Shaping a minibinder for a putative oxidoreductase

A protein surface that combines a strand edge with oily side chains poses a double chemical problem. The backbone needs hydrogen-bond partners, while the side chains need a complementary shape to shield them from water. Here that surface belongs to a putative oxidoreductase from Mycobacteriales, and its partner is a 68-residue minibinder. All structures and binding outcomes below are computed, not measured.

Target sequence: MVRPLEGRVAFITGAARGQGRAHAVRLAADGANVIAVDVCEQIASVPYPLGTVDDLAETAKLVEDTGARIVARQGDVRDRASLSAAVQAGVDEFGRLDIVVANAGIAPMQSGEDGWRDVIDVNLTGVYHTVEVAIPAMVDQGTGGSIVLISSAAGLAGIGSTDAGLLAMPPPNTGSSD

Starting binder: SLSREDKLYLLKIGPSILIEVDPEGNLEVFIVASDGGKRVLASFRILPGDSFRDKMLENAKEVIRRLQ

The two are predicted to dock like this:
Amino acid sequence: MVRPLEGRVAFITGAARGQGRAHAVRLAADGANVIAVDVCEQIASVPYPLGTVDDLAETAKLVEDTGARIVARQGDVRDRASLSAAVQAGVDEFGRLDIVVANAGIAPMQSGEDGWRDVIDVNLTGVYHTVEVAIPAMVDQGTGGSIVLISSAAGLAGIGSTDAGLLAMPPPNTGSSD
Amino acid sequence: SLSREDKLYLLKIGPSILIEVDPEGNLEVFIVASDGGKRVLASFRILPGDSFRDKMLENAKEVIRRLQ
């Protein structure tokens, strides 16, 4: 039986818990091998728990339970070199990169200027880093790939530049509809 | 390389933005509504010689202008 993503490789940021974990496990259940990254540290401006090293290890176990393989690394989307190292470790192991889910993000509500700065660094700059480290692998392997940017309910971090810093990038506009 | 079904699956995990990378490094960027119908609100291309950041920002300004 051929699963929909059999033979594919997916890179997920923010994968230690929550929606990122769910994405990693679901893609693995559909046949993908996984490269999982999480900062695995608390960020001071964020009042809720972020993922831990133990959480990332649990994600890895859940992925392996589907029959898929995983390369799990601690890495920070704010640090391009750490992301590049994680992607390279996965590409060295699996030989390709097909899918990216840029899921890492924070919502440090009521955290003032520090919260705003951290949102820009994680939700905006971190997304740019994630795209930038992924594209060379997709191009070098000759197949291209798909990159999915997960953002808030506003949905358009790059579209609504006047909105709060919860958006993934300076919001572009929503151009024309369909 | 990805099928239409694979792309639809990726959209179900809740993306606001889908970027298709072709083998030459051209990017097709789609801004996607979360209305269940997978409606594309806007799309644009980024070529290998283009600045990814500048192109994303350029398109952000256009959407904001249209919302005014």

Initially, the binder's first strand pairs with the target strand running from G145 to L149. Its second helix lies against target Y128, V131 and I159. Substitutions always refer to the binder and are made in the parent sequence, the best design so far.

Problem: Following I13W+I19S, how does the binder compare with the parent sequence?

Solution: It is predicted to bind worse. In the parent, first-helix I13 rests on target H23, while first-strand I19 covers target L149 and shares a backbone hydrogen bond with I147. The variant cannot be placed reliably. Tryptophan may be too bulky, or serine too small and polar.

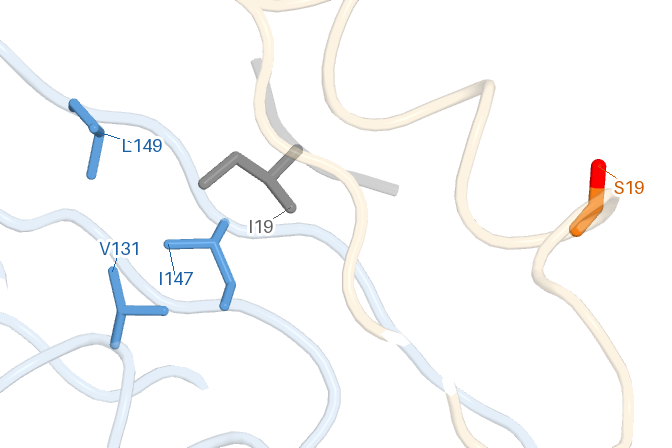
I19S, overlaid on the parent's pose near target V131, I147 and L149, with the old side chain gray, the new one orange and target residues blue. The close-ups each come from a single predicted structure, whose polar contacts are dashed; the text counts only contacts that most of the models share.

Problem: What happens to binding with D22E+R53I?

Solution: Predicted binding stays put. Either acid at strand position 22 only grazes target V139 and G144. In the second helix, isoleucine keeps arginine's contact with target Y128, suggesting that this packing needs no charge. The parent stays.

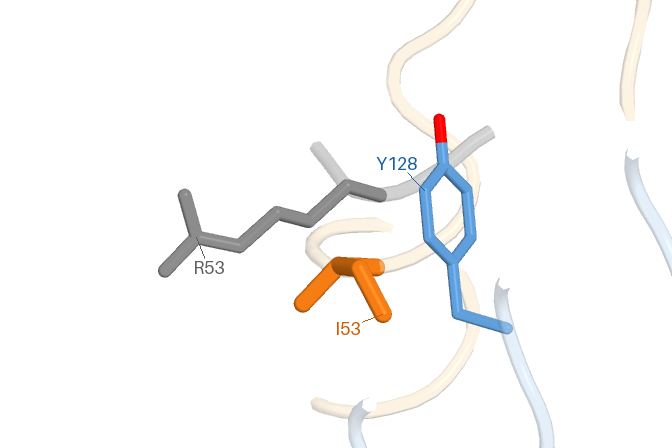
R53I beside target Y128.

Problem: Where does L2A+L18F stand relative to the parent sequence?

Solution: Level with it in modelled binding. Shortening loop residue L2 gives up contact with target R8 and I99, while the larger F18 on the first strand reaches target V148. Gains and losses may cancel as the binder shifts, and neither substitution is kept.

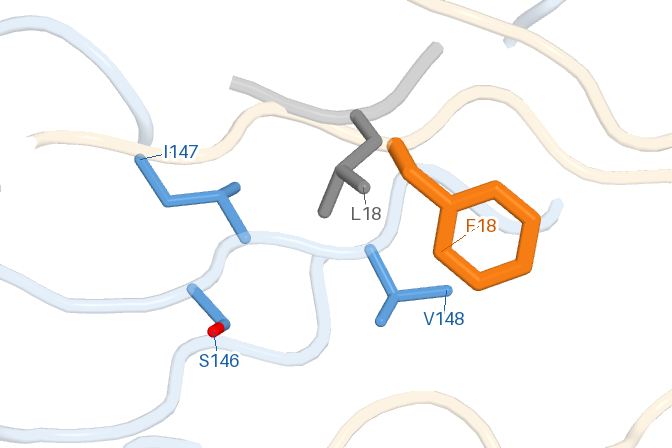
L18F beside target S146, I147 and V148.

Problem: How does the binder compare after Y9H+S16L+R53V?

Solution: It is expected to bind comparably. First-helix position 9 trades target L5, R26 and L27 for P4 and a hydrogen bond to D30. Loop residue L16 keeps the backbone bond to target L149 and adds P172, while V53 still meets target Y128. With no net gain, the parent stays.

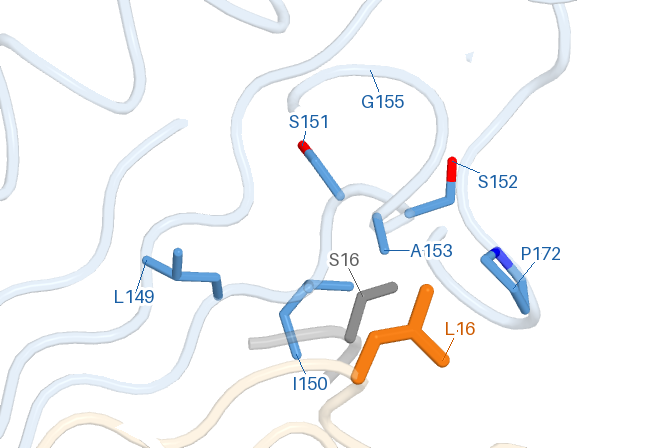
S16L near target L149, S152 and P172.

Problem: What does V21Q+F52T+A60L do to binding?

Solution: Computed binding decreases. The parent's V21 nestles among target I135, M138 and I147, while second-helix F52 meets target Y128 and V131, and A60 meets target I159. The variant has no dependable pose. Polar replacements at 21 and 52 plausibly suit these oily patches poorly, but no single substitution can be blamed.

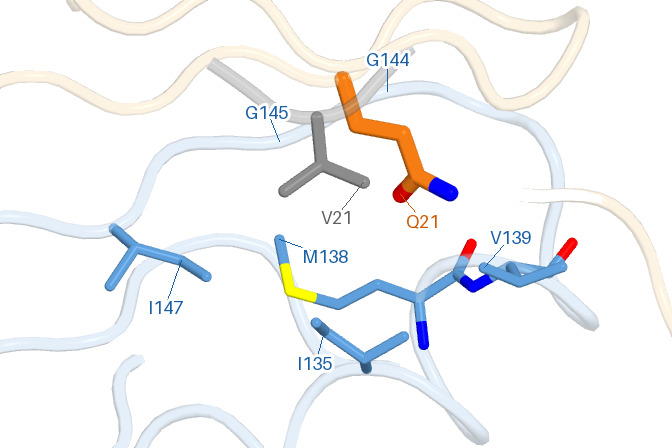
V21Q among target I135, M138, G145 and I147.

Problem: Where does K7I+L57E rank against the parent sequence?

Solution: Ahead in predicted binding, so both substitutions carry forward. First-helix K7 has no stable partner, whereas I7 brushes target A157, S161, L166 and M169. Second-helix position 57 goes from grazing target Y128 to lying against I159, presumably through glutamate's carbon stem. The binder also shifts, bringing its I17 onto target L156, so the benefit may lie in the overall fit.

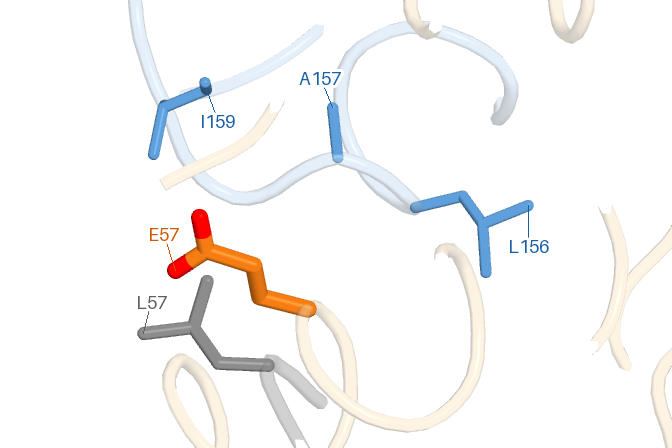
L57E near target L156, A157 and I159, with the old binder overlaid on the new pose.

Problem: Following S1W+E20L, how does the binder compare?

Solution: It binds worse in the prediction. The terminal tryptophan only skims the target, and leucine cannot make strand residue E20's hydrogen bond to target S146. Next door, binder V21 loses its packing with target I135, G145 and I147, which may contribute.

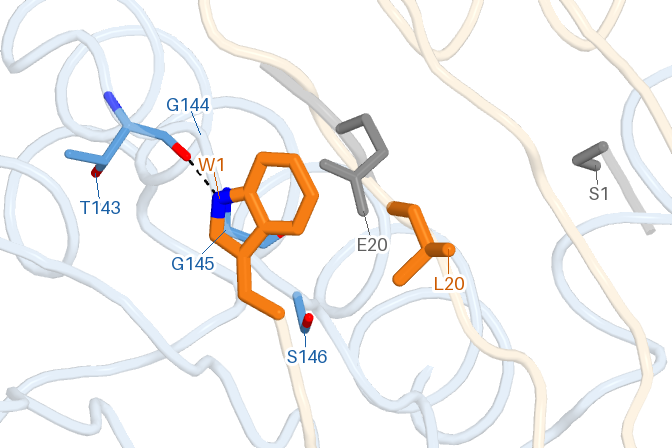
S1W and E20L near target T143 to S146, with the old binder overlaid on the new pose.

Problem: What happens to binding with E20Q+A60Q?

Solution: Modelled binding holds steady, and the parent stays. Q20 loses the bond to target S146, and Q60 gives up alanine's contact with target L156. New packing elsewhere, including binder I13 against target I150, may compensate. Losing the S146 bond therefore seems insufficient to explain the previous result.

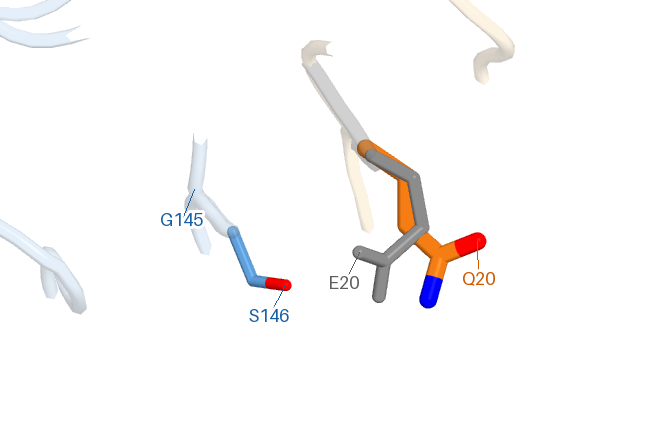
E20Q beside target G145 and S146.

Problem: Where does L8I+L10V+L11R stand?

Solution: Level with the parent sequence in computed binding, and it is not adopted. First-helix positions 8 and 11 let go of a target patch comprising A153, L166 and M169, while position 10 moves from target L156 and A157 to V148. This helix's present contacts appear replaceable.

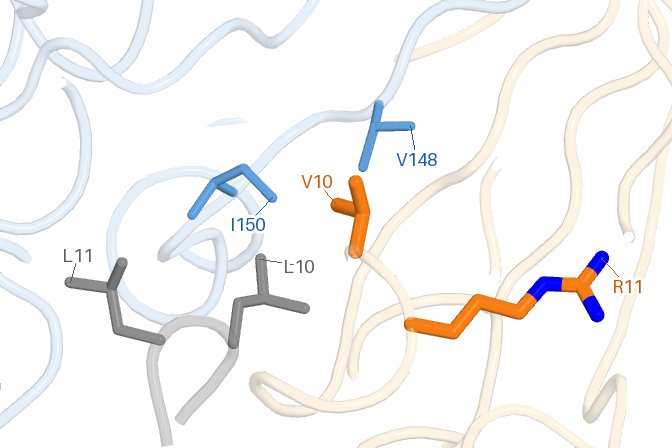
L10V and L11R near target V148 and I150, with the old binder overlaid on the new pose.

Problem: How does the binder compare after S16Y+I19D+E57L?

Solution: It is predicted to bind far worse. No reliable pose emerges. The variant enlarges loop residue 16, undoes L57E and puts an acid where I19 covers target L149. Burying charge is costly, and both variants with a polar residue at 19 fall behind, though neither isolates that change.

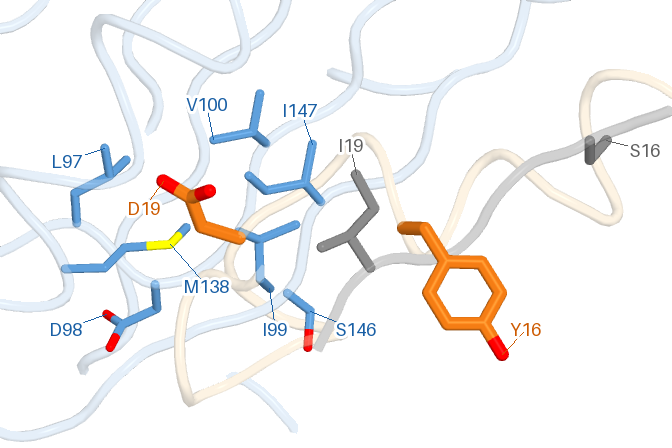
I19D and S16Y, overlaid on the parent's pose near target I99, M138 and I147.

Problem: What does L11F+D22K+A60L do to binding?

Solution: Predicted binding increases, making this the new parent sequence. Position 11 leaves target A153 and M169 for V119 and N123. As the binder shifts, its R4 forms a salt bridge with target E113, and both R4 and I7 settle against target W116. K22 remains peripheral and L60 has no steady partner. The first helix's new seat plausibly explains the gain, though any of the substitutions could promote it.

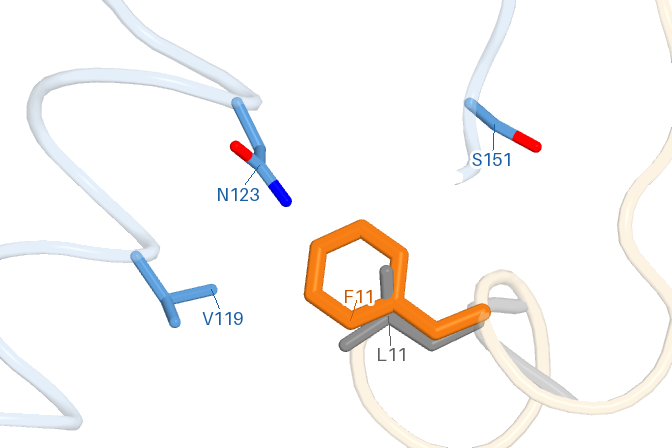
L11F near target V119, N123 and S151, with the old binder overlaid on the new pose.

Problem: Where does L18I+R45M+R53L rank against the parent sequence?

Solution: Behind it in modelled binding. Strand positions 18 and 45 have little or no target contact either way. L53 still meets target Y128 and removes a like charge near R80, but sacrifices the salt bridge to E132. Binder R4 also loses its bridge to target E113, and binder E57 its hydrogen bond to target Y128. These losses may add up.

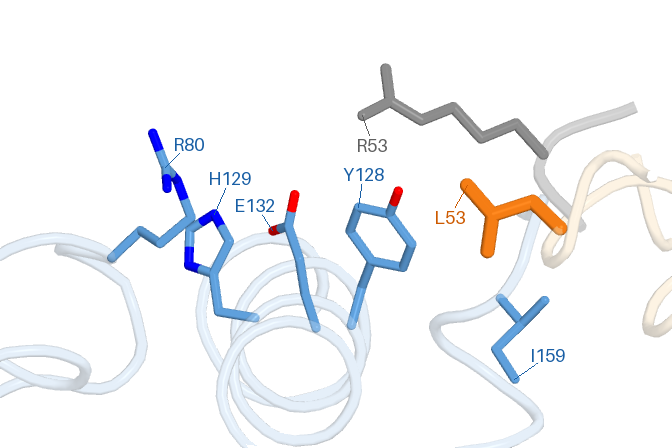
R53L among target R80, Y128 and E132.

Problem: Following K22D+G49E+R53Q, how does the binder compare?

Solution: It is expected to bind comparably, so the parent stays. Position 22 remains marginal, and loop position 49 has no stable contact. Q53 keeps target Y128 while giving up both attraction to E132 and repulsion from R80, perhaps an even trade.

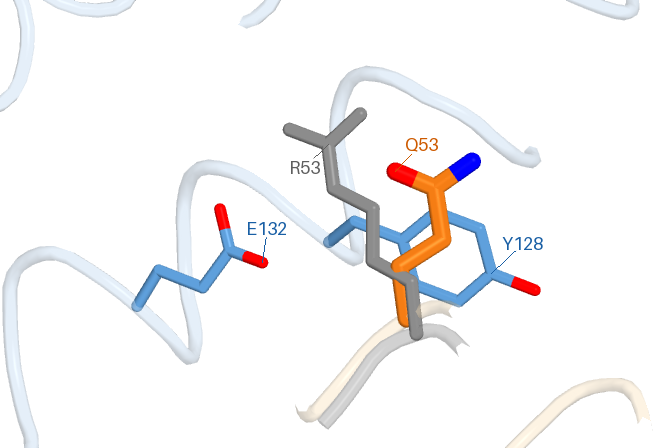
R53Q near target Y128 and E132, with the old binder overlaid on the new pose.

Problem: What happens to binding with K22D+R53Q?

Solution: Computed binding stays put, as does the parent. Q53 again rests on target Y128, where binder E57 also gains packing. Comparison with the previous variant suggests that G49E matters little, and the bridge to target E132 looks dispensable in both.

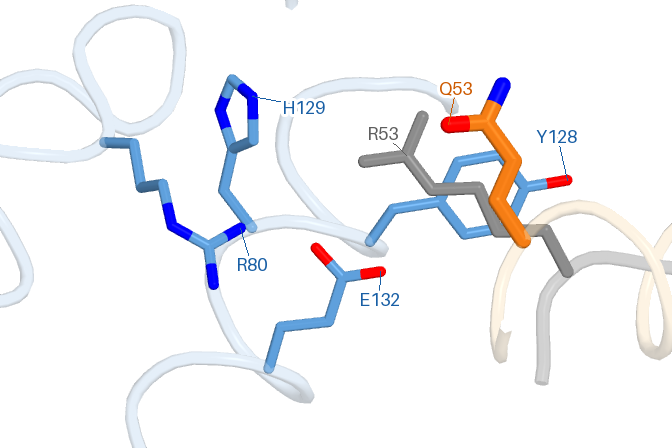
R53Q among target R80, Y128, H129 and E132.

Problem: Where does S16P+K22D stand?

Solution: Behind the parent sequence in predicted binding. Both positions keep their glancing contacts, 16 with target L149 and 22 with target V139 and G144. The cost may come from a shift that takes binder V21's packing off target I147 and binder L27's off target I135.

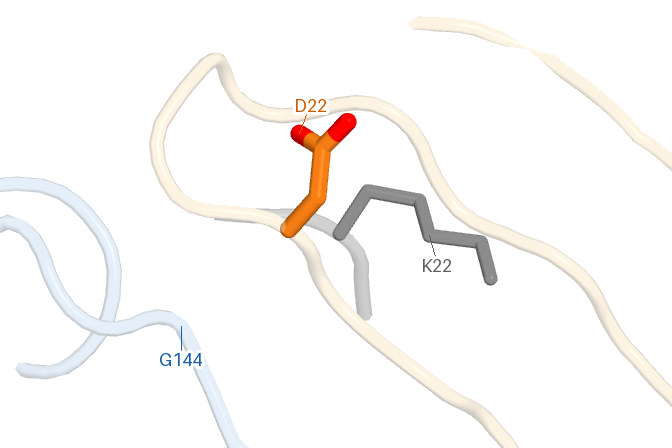
K22D beside target G144.

Problem: How does the binder compare after S16P+V32E?

Solution: It is predicted to bind better, and both substitutions are kept. P16 still only grazes target L149, while second-strand E32 gives up valine's contact with target L166. The contacts do not explain the gain. Proline can stiffen a loop, but the previous variant shows that it is no guarantee of improvement.

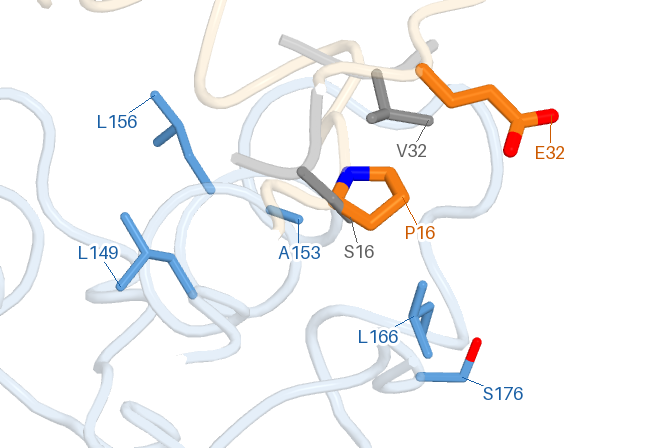
S16P and V32E near target L149, A153, L156 and L166.

The best design overall carries K7I+L11F+S16P+D22K+V32E+L57E+A60L. It has a confidently modelled interface and is predicted to bind far better than the start.

Final binder: SLSREDILYLFKIGPPILIEVKPEGNLEVFIEASDGGKRVLASFRILPGDSFRDKMEENLKEVIRRLQ

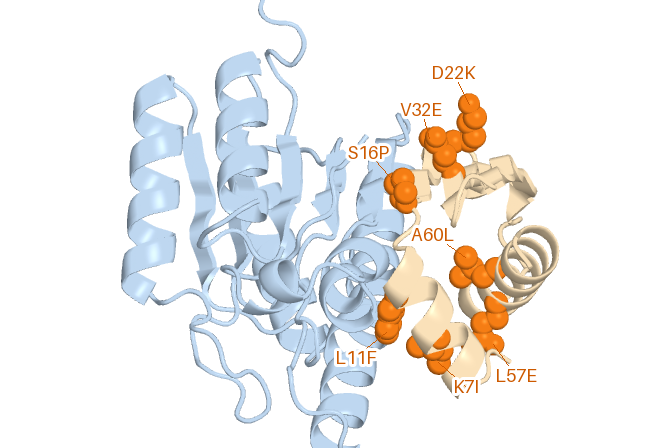
The final complex, with the target pale blue, the binder pale orange and side chains that differ from the start as orange spheres.

For this target, the predictions favor a paired strand with hydrophobic side chains. Binder I17, I19 and V21 make backbone hydrogen bonds to target L149, I147 and G145, respectively, and cover the oily surface alongside. Binder P23 rests on the target's G142 and T143, L27 on its I135, and aromatic F52 on its Y128 and V131.

They also favor a first helix that combines charge with nonpolar bulk: positive R4 beside target E113, aliphatic I7 and L8 against target W116, and aromatic F11 against target N123 and S152. Binder position 53 is more permissive, with arginine or glutamine both able to cover target Y128.

The main things to avoid appear to be polar or charged residues at 19, polar replacements at 21 and 52 together, and combinations that break several polar links at once. Because these substitutions come in groups, each lesson depends on context: A60L and S16P each appear in both a predicted gain and a predicted loss.